Nanobody design against a bacterial methylated-DNA--protein-cysteine methyltransferase

Target sequence: MNSDWLAICATVEAIPRGRVASYGQVAELAGLPGRARLVGRVLSHLPPGSEVPWQRVVNARGEISLPDDAGARQRRLLEREGVSFSASGKIDMRRFGVLA

Starting nanobody, numbered sequentially along the chain: QVQLVESGGGLVQAGGSLRLSCTASGRTDSILLMAWFRQAPGKEREFLATVVWGSDNTYYMDSVKGRFTISRDKGKNTVYLQMDSLKPEDTAVYYCTARVSWTNKANYWGQGTQVTVSS

Predicted starting complex, target first:
Amino acid sequence: MNSDWLAICATVEAIPRGRVASYGQVAELAGLPGRARLVGRVLSHLPPGSEVPWQRVVNARGEISLPDDAGARQRRLLEREGVSFSASGKIDMRRFGVLA
Amino acid sequence: QVQLVESGGGLVQAGGSLRLSCTASGRTDSILLMAWFRQAPGKEREFLATVVWGSDNTYYMDSVKGRFTISRDKGKNTVYLQMDSLKPEDTAVYYCTARVSWTNKANYWGQGTQVTVSS
């Protein structure tokens, strides 16, 4: 694994349970400003059984970017952590974001 | 806001061990990650290992995995790097870093400590 991969995983681990961060926020804290797409790539290629809390990463609008079953699973995991979604499927980033 | 002081560097023969320490002071209540880097003469700074402060989970580069161990003592605001089976190519200045904010400008570095491994 290269250093970018490890930095992203460690940064995602730093997101507290019940909180979320955007792909861009993870990239910046990992020392990779502007590399939000790389964050998404790393999280989509996590090995089976990884304990990296990938579910805590959403887009900047507080929306789940993953389609279909993967998106539904992410939502369930976040709801178990106490994160609420609006009727439109958005997370209130002022309430649940890492900067809140 | 946060100061980092490394210690424990020195001269050691190949095959030997050293333990580096890095103590954080100041506004330490918001530490997210602590990590070790090194820089050999004429080379780029190299990431080695990190510990997630809240969970105590660790991540290592393959080059040091199995030989180096990162650990932390939250009560002392201290991160350690236990270095075993040292090789001459481990000779470098070793740096401690800390992340204390969800912005890219809240990254702090220590002054570095020299490790020299003789053959």

All structures and binding effects here are computed, not measured, and may be mistaken.

1. In the starting binder, the first reference, CDR3 residue Trp102 lies against target Thr11, Ala14, Ile15, Ala21, Leu29, Val98 and Leu99. What does Trp102Ile do? Prediction: Binding is weaker. The model finds no reliable placement for the binder, perhaps because isoleucine cannot span this broad, mostly nonpolar patch.

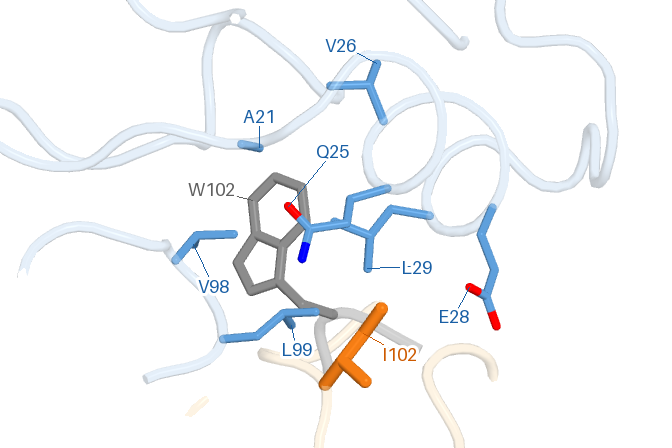
Trp102Ile (old side chain gray, new orange) with target residues in blue, including Ala21, Leu29 and Val98. Dashes in these pictures mark polar contacts in a single prediction; some don't hold up in repeat predictions, and the text doesn't count them.

2. Binder Arg99, in CDR3, hydrogen-bonds to the backbone of target Leu29 and rests on Leu29 and Ala30. How does Arg99Lys compare? Prediction: The change is strongly beneficial and gives the new reference. Lysine keeps both interactions with Leu29 but leaves Ala30, while binder Tyr59 and Trp102 lose packing on target Glu13 and Ala14, respectively. These losses do not explain the gain, though the slimmer tip may fit more easily.

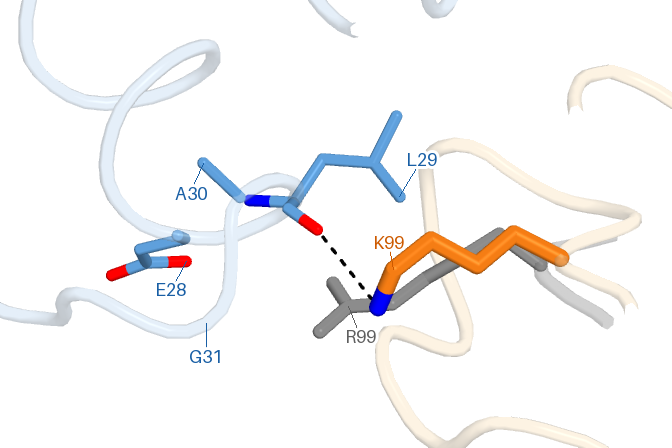
Arg99Lys with target Glu28, Leu29, Ala30 and Gly31.

3. Ser101 in the binder's CDR3 only grazes target Leu29. What follows from Ser101Leu? Prediction: The design is much less likely to bind, and its position on the target becomes uncertain. The loop may lack room for leucine.

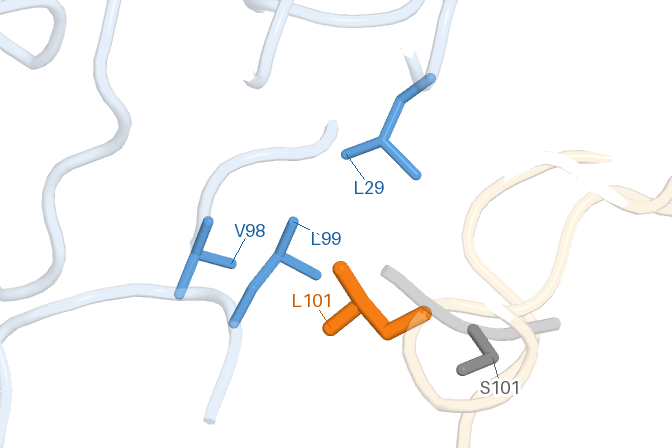
Ser101Leu with target Leu29, Val98 and Leu99.

4. Binder Tyr59, in CDR2, covers target Leu6, Cys9 and Ala10 and hydrogen-bonds to Glu13. What is the effect of Tyr59Ser? Prediction: Binding is far weaker, with no dependable arrangement of the complex. Serine is probably too short to cover the helix or reach the glutamate.

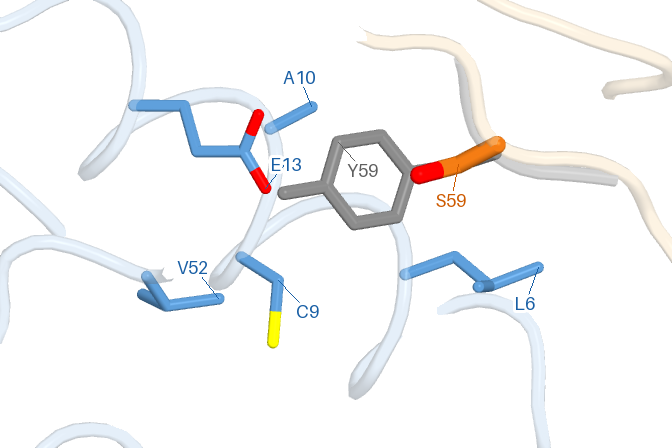
Tyr59Ser with target Leu6, Cys9, Ala10 and Glu13.

5. Binder Leu33, in CDR1, sits on target Ala10 and Ala14, Lys99 bonds to the target's Leu29 backbone, and Thr103 in CDR3 brushes target Leu99. How does Leu33Ile + Lys99Glu + Thr103Pro fare? Prediction: The calculation strongly disfavors it and cannot place the binder with confidence. Glutamate cannot donate lysine's hydrogen bond and proline could distort the loop, but no single change can be blamed.

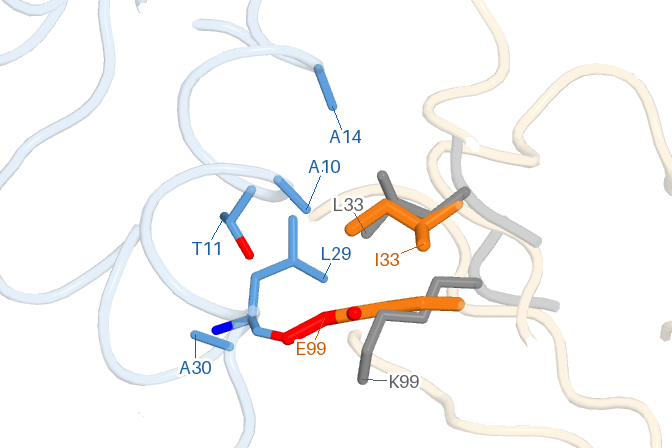
Leu33Ile and Lys99Glu with target Ala10, Ala14, Leu29 and Ala30.

6. Ser101Thr adds a methyl group where the binder just meets target Leu29. Does it matter? Prediction: The change is strongly deleterious. Threonine makes the same faint contact, so the interface offers no explanation. Together with the leucine result, this suggests that the loop prefers a small residue here.

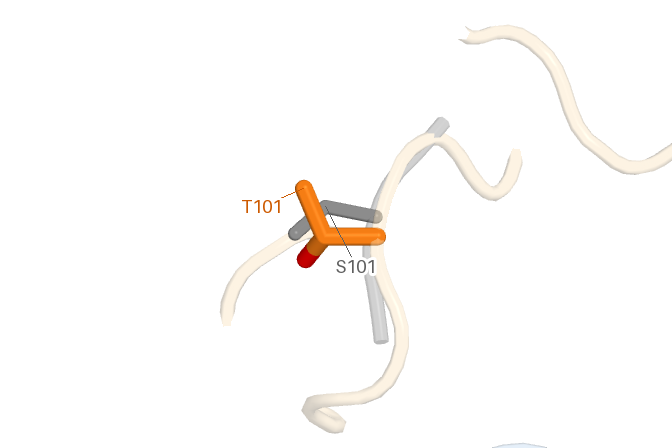
Ser101Thr, with no target residue near enough to be drawn.

7. Binder Asn57, in CDR2, lies against target Glu13 and hydrogen-bonds to it and to Glu51. What comes of Asn57Tyr? Prediction: Binding is much weaker, and no trustworthy complex emerges. A bulky ring probably cannot reproduce the compact amide's bonds to these carboxylates.

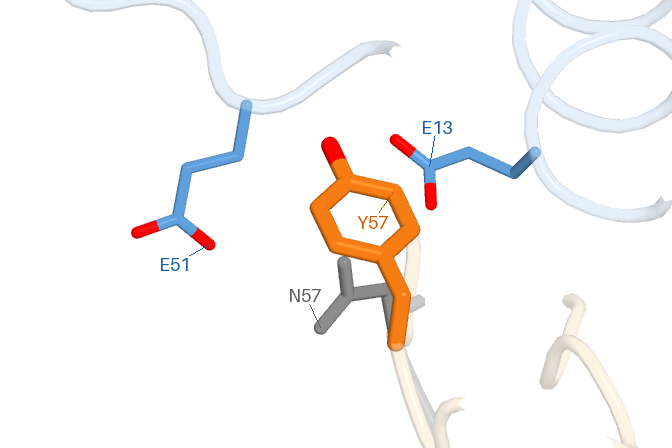
Asn57Tyr with target Glu13 and Glu51.

8. Binder Thr103 has only marginal contact with target Leu99. How does Thr103Ala affect the design? Prediction: It is much more likely to bind and becomes the reference. Alanine's contact is equally marginal, so the reason is unclear. Removing a branched side chain may help the loop position the neighboring Trp102.

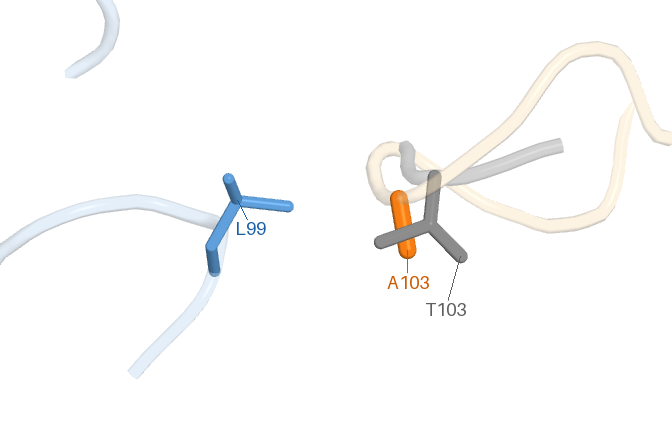
Thr103Ala with target Leu99.

9. Binder Trp102 now meets target Thr11, Ala14, Ile15, Ala21, Gln25, Val26, Leu29 and Val98. What happens with Trp102Thr? Prediction: The change is strongly disfavored. Threonine makes no lasting contact, and binder Leu33, Tyr59 and Lys105 lose their packing on target Ala14, Cys9 and Glu28, respectively. The large ring seems to anchor the wider interface.

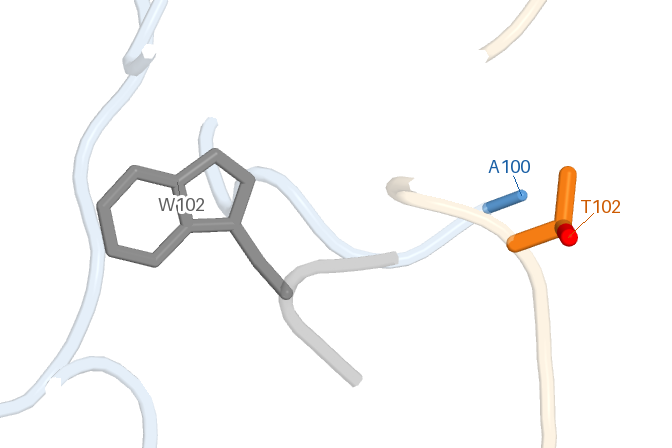
Trp102Thr, with the old binder laid onto the new pose and target Ala100 drawn.

10. In the binder's CDR3, Lys99 holds target Leu29, Ala103 skims target Leu99, and Ala106 has no consistent partner. What does Lys99Glu + Ala103Val + Ala106Lys do? Prediction: Binding is far weaker, and the binder's placement is unresolved. Glu99 could be repelled by target Glu28, and valine restores branching at 103, but neither effect is isolated.

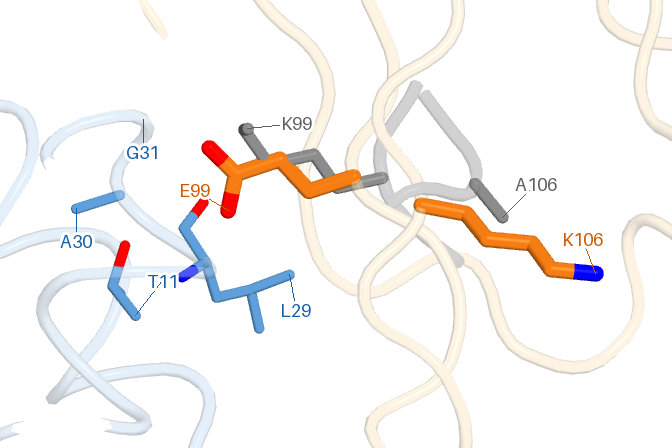
Lys99Glu and Ala106Lys with target Thr11, Leu29, Ala30 and Gly31.

11. Binder Leu33 nestles against target Ala10 and Ala14. How does Leu33Phe compare? Prediction: The design is less likely to bind. Phenylalanine makes only glancing contact with target Ala10, Thr11, Ala14 and Leu29, suggesting that its flat ring fits this helix less snugly than an aliphatic chain.

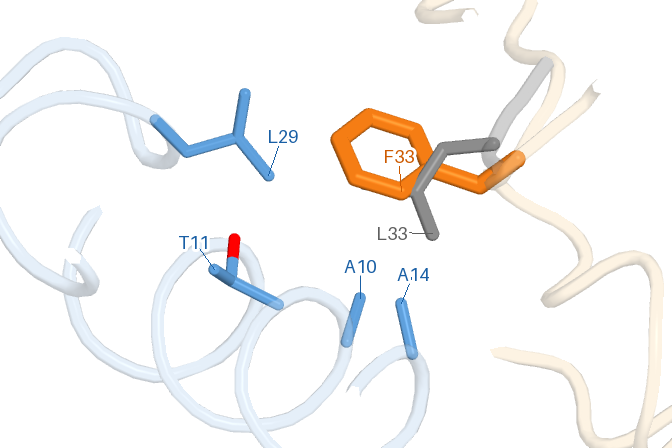
Leu33Phe with target Ala10, Thr11, Ala14 and Leu29.

12. Binder Leu33 rests on target Ala10 and Ala14. In CDR3, Lys105 lies against target Glu28 and forms a salt bridge with it, while Asn107 has no regular contact. What about Leu33Ile + Lys105Thr + Asn107Glu? Prediction: Binding is stronger, and this becomes the reference. Ile33 adds target Thr11, Thr105 gives up the salt bridge but meets both Glu28 and Leu29, and Glu107 remains unengaged. Binder Trp102 loses target Val26. Better packing may account for the gain, though credit cannot be divided among the changes.

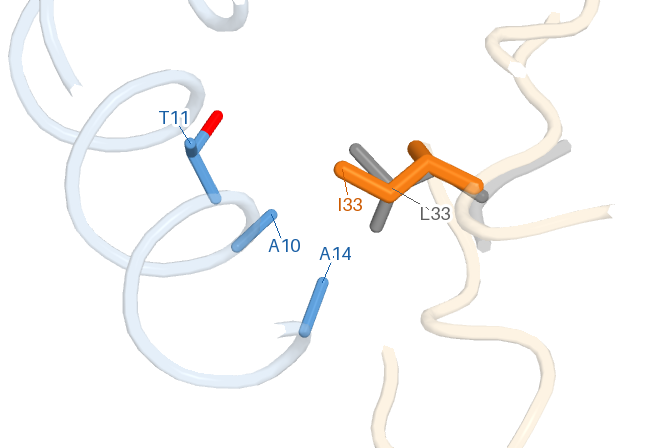
Leu33Ile with target Ala10, Thr11 and Ala14.

13. Binder Tyr59 stretches across target Leu6, Cys9, Ala10 and Glu13, hydrogen-bonding to the last. What does Tyr59Arg bring? Prediction: The change is about neutral, and the reference keeps tyrosine. Arginine still lies on Leu6 and Cys9 and forms a salt bridge with Glu13, but binder Ser55 and Asn57 lose their hydrogen bonds to that glutamate. Gains and losses plausibly cancel.

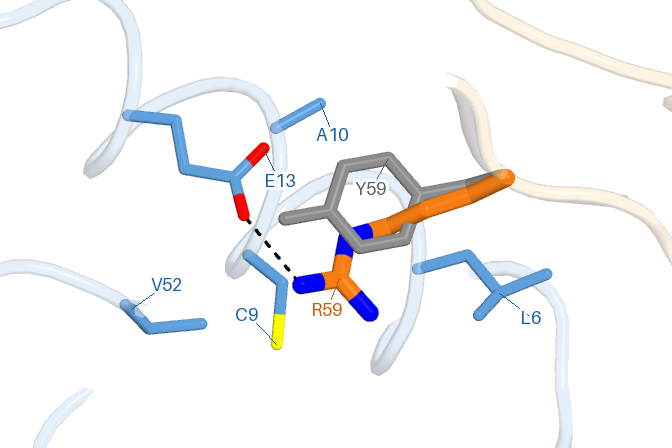
Tyr59Arg with target Leu6, Cys9, Ala10 and Glu13.

14. Binder Val52, in CDR2, contacts target Ala10, Glu13 and Ala14, Asn57 bonds to Glu13, and Ser101 grazes target Leu29. How does Val52Ser + Asn57Tyr + Ser101Val fare? Prediction: It is strongly deleterious, leaving no credible binding mode. Asn57Tyr was damaging alone, as were larger residues at 101, so the part played by Val52Ser is unknown.

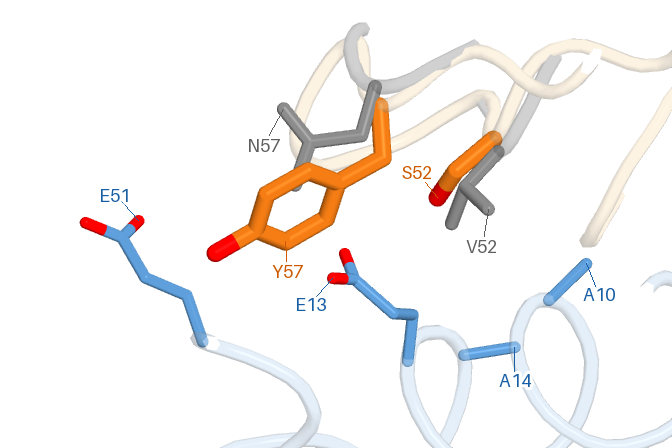
Val52Ser and Asn57Tyr, laid onto the earlier design's pose, with target Ala10, Glu13, Ala14 and Glu51.

15. Binder Ile33 and Val52 share target Ala10 and Ala14, and Trp102 covers the patch around target Ile15 and Leu29. What results from Ile33Gln + Val52Lys + Trp102Phe? Prediction: The design is far less likely to bind, and the model cannot settle on a complex. Polar groups against the alanines and a smaller ring could each contribute, but their effects are not separated.

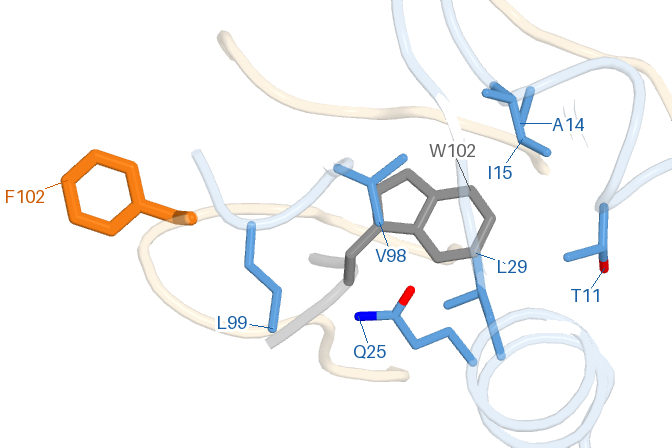
Trp102Phe, laid onto the earlier design's pose, with target residues including Ala14, Ile15, Leu29 and Val98.

16. Binder Val52 fits against target Ala10, Glu13 and Ala14. What does Val52Asn do? Prediction: Binding is much weaker. Asparagine hydrogen-bonds to the Ala10 backbone and stays on Glu13 but leaves Ala14. Binder Ser55 loses its bond to Glu13, while Trp102 regains target Val26. The new hydrogen bond apparently cannot repay the loss of nonpolar packing.

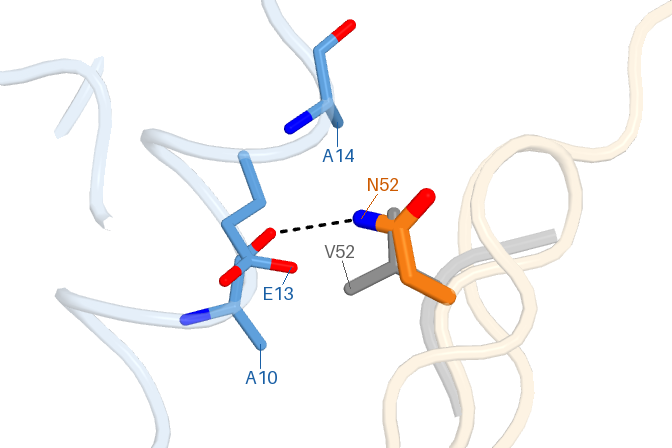
Val52Asn with target Ala10, Glu13 and Ala14.

17. Binder Lys99 bonds to the target's Leu29 backbone, Ala103 brushes target Leu99, and Thr105 meets target Glu28 and Leu29. What is the effect of Lys99Arg + Ala103Thr + Thr105Lys, which restores the starting residues there? Prediction: The calculation strongly disfavors it. Arg99 keeps the bond and adds target Ala30, Thr103 skims Leu29, Lys105 has no stable contact, and binder Tyr59 loses packing on target Glu13. The result agrees with the separate gains from Lys99 and Ala103, without isolating position 105.

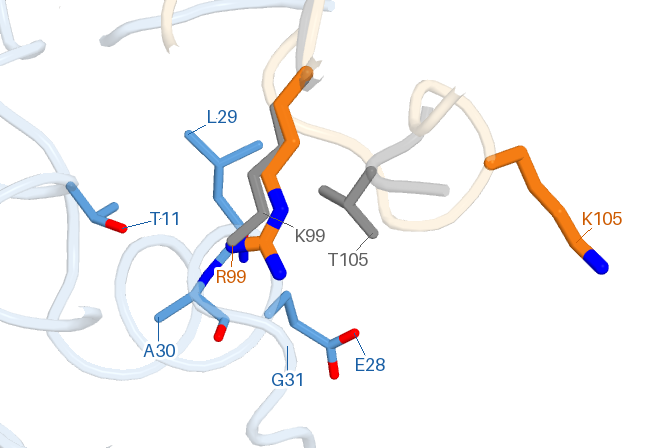
Lys99Arg and Thr105Lys with target Glu28, Leu29, Ala30 and Gly31.

The best overall is design 12, carrying Leu33Ile + Arg99Lys + Thr103Ala + Lys105Thr + Asn107Glu. Its interface is confidently modelled, and its predicted binding is far stronger than that of the start.

Final sequence: QVQLVESGGGLVQAGGSLRLSCTASGRTDSILIMAWFRQAPGKEREFLATVVWGSDNTYYMDSVKGRFTISRDKGKNTVYLQMDSLKPEDTAVYYCTAKVSWANTAEYWGQGTQVTVSS

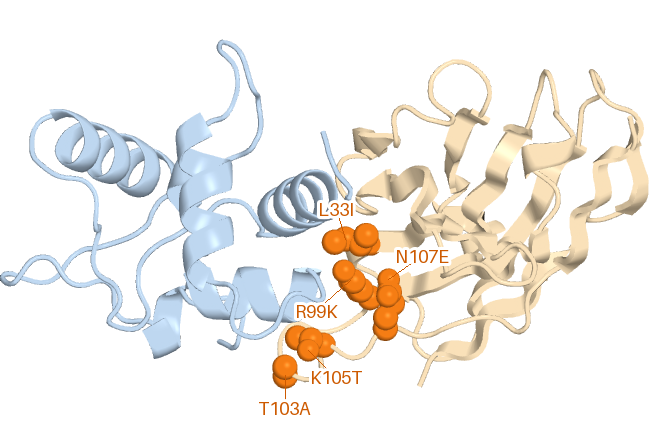
The final complex, with the target pale blue, the binder pale orange and side chains that differ from the start as orange spheres.

For this target, the predictions favor tryptophan at binder position 102, spanning the patch around target Ile15, Leu29 and Val98, and aliphatic residues at 33 and 52 against target Ala10 and Ala14. Target Glu13 is served by hydrogen-bond donors at binder 55, 57 and 59. Position 59 needs a long side chain, tyrosine or arginine, that also covers target Leu6 and Cys9. Binder Lys99 is preferred to arginine at the target's Leu29 backbone, with Thr105 alongside. Framework Phe47 and Met61 contact the target's N-terminal end but were never varied.

The predictions also favor keeping binder 101 and 103 small, as serine and alanine, although both make little contact. They argue against shrinking 102 or 59, enlarging 101, placing a ring at 33 or 57, or making 52 polar. Glutamate at 99 is suspect, though it appears only in combination with other changes.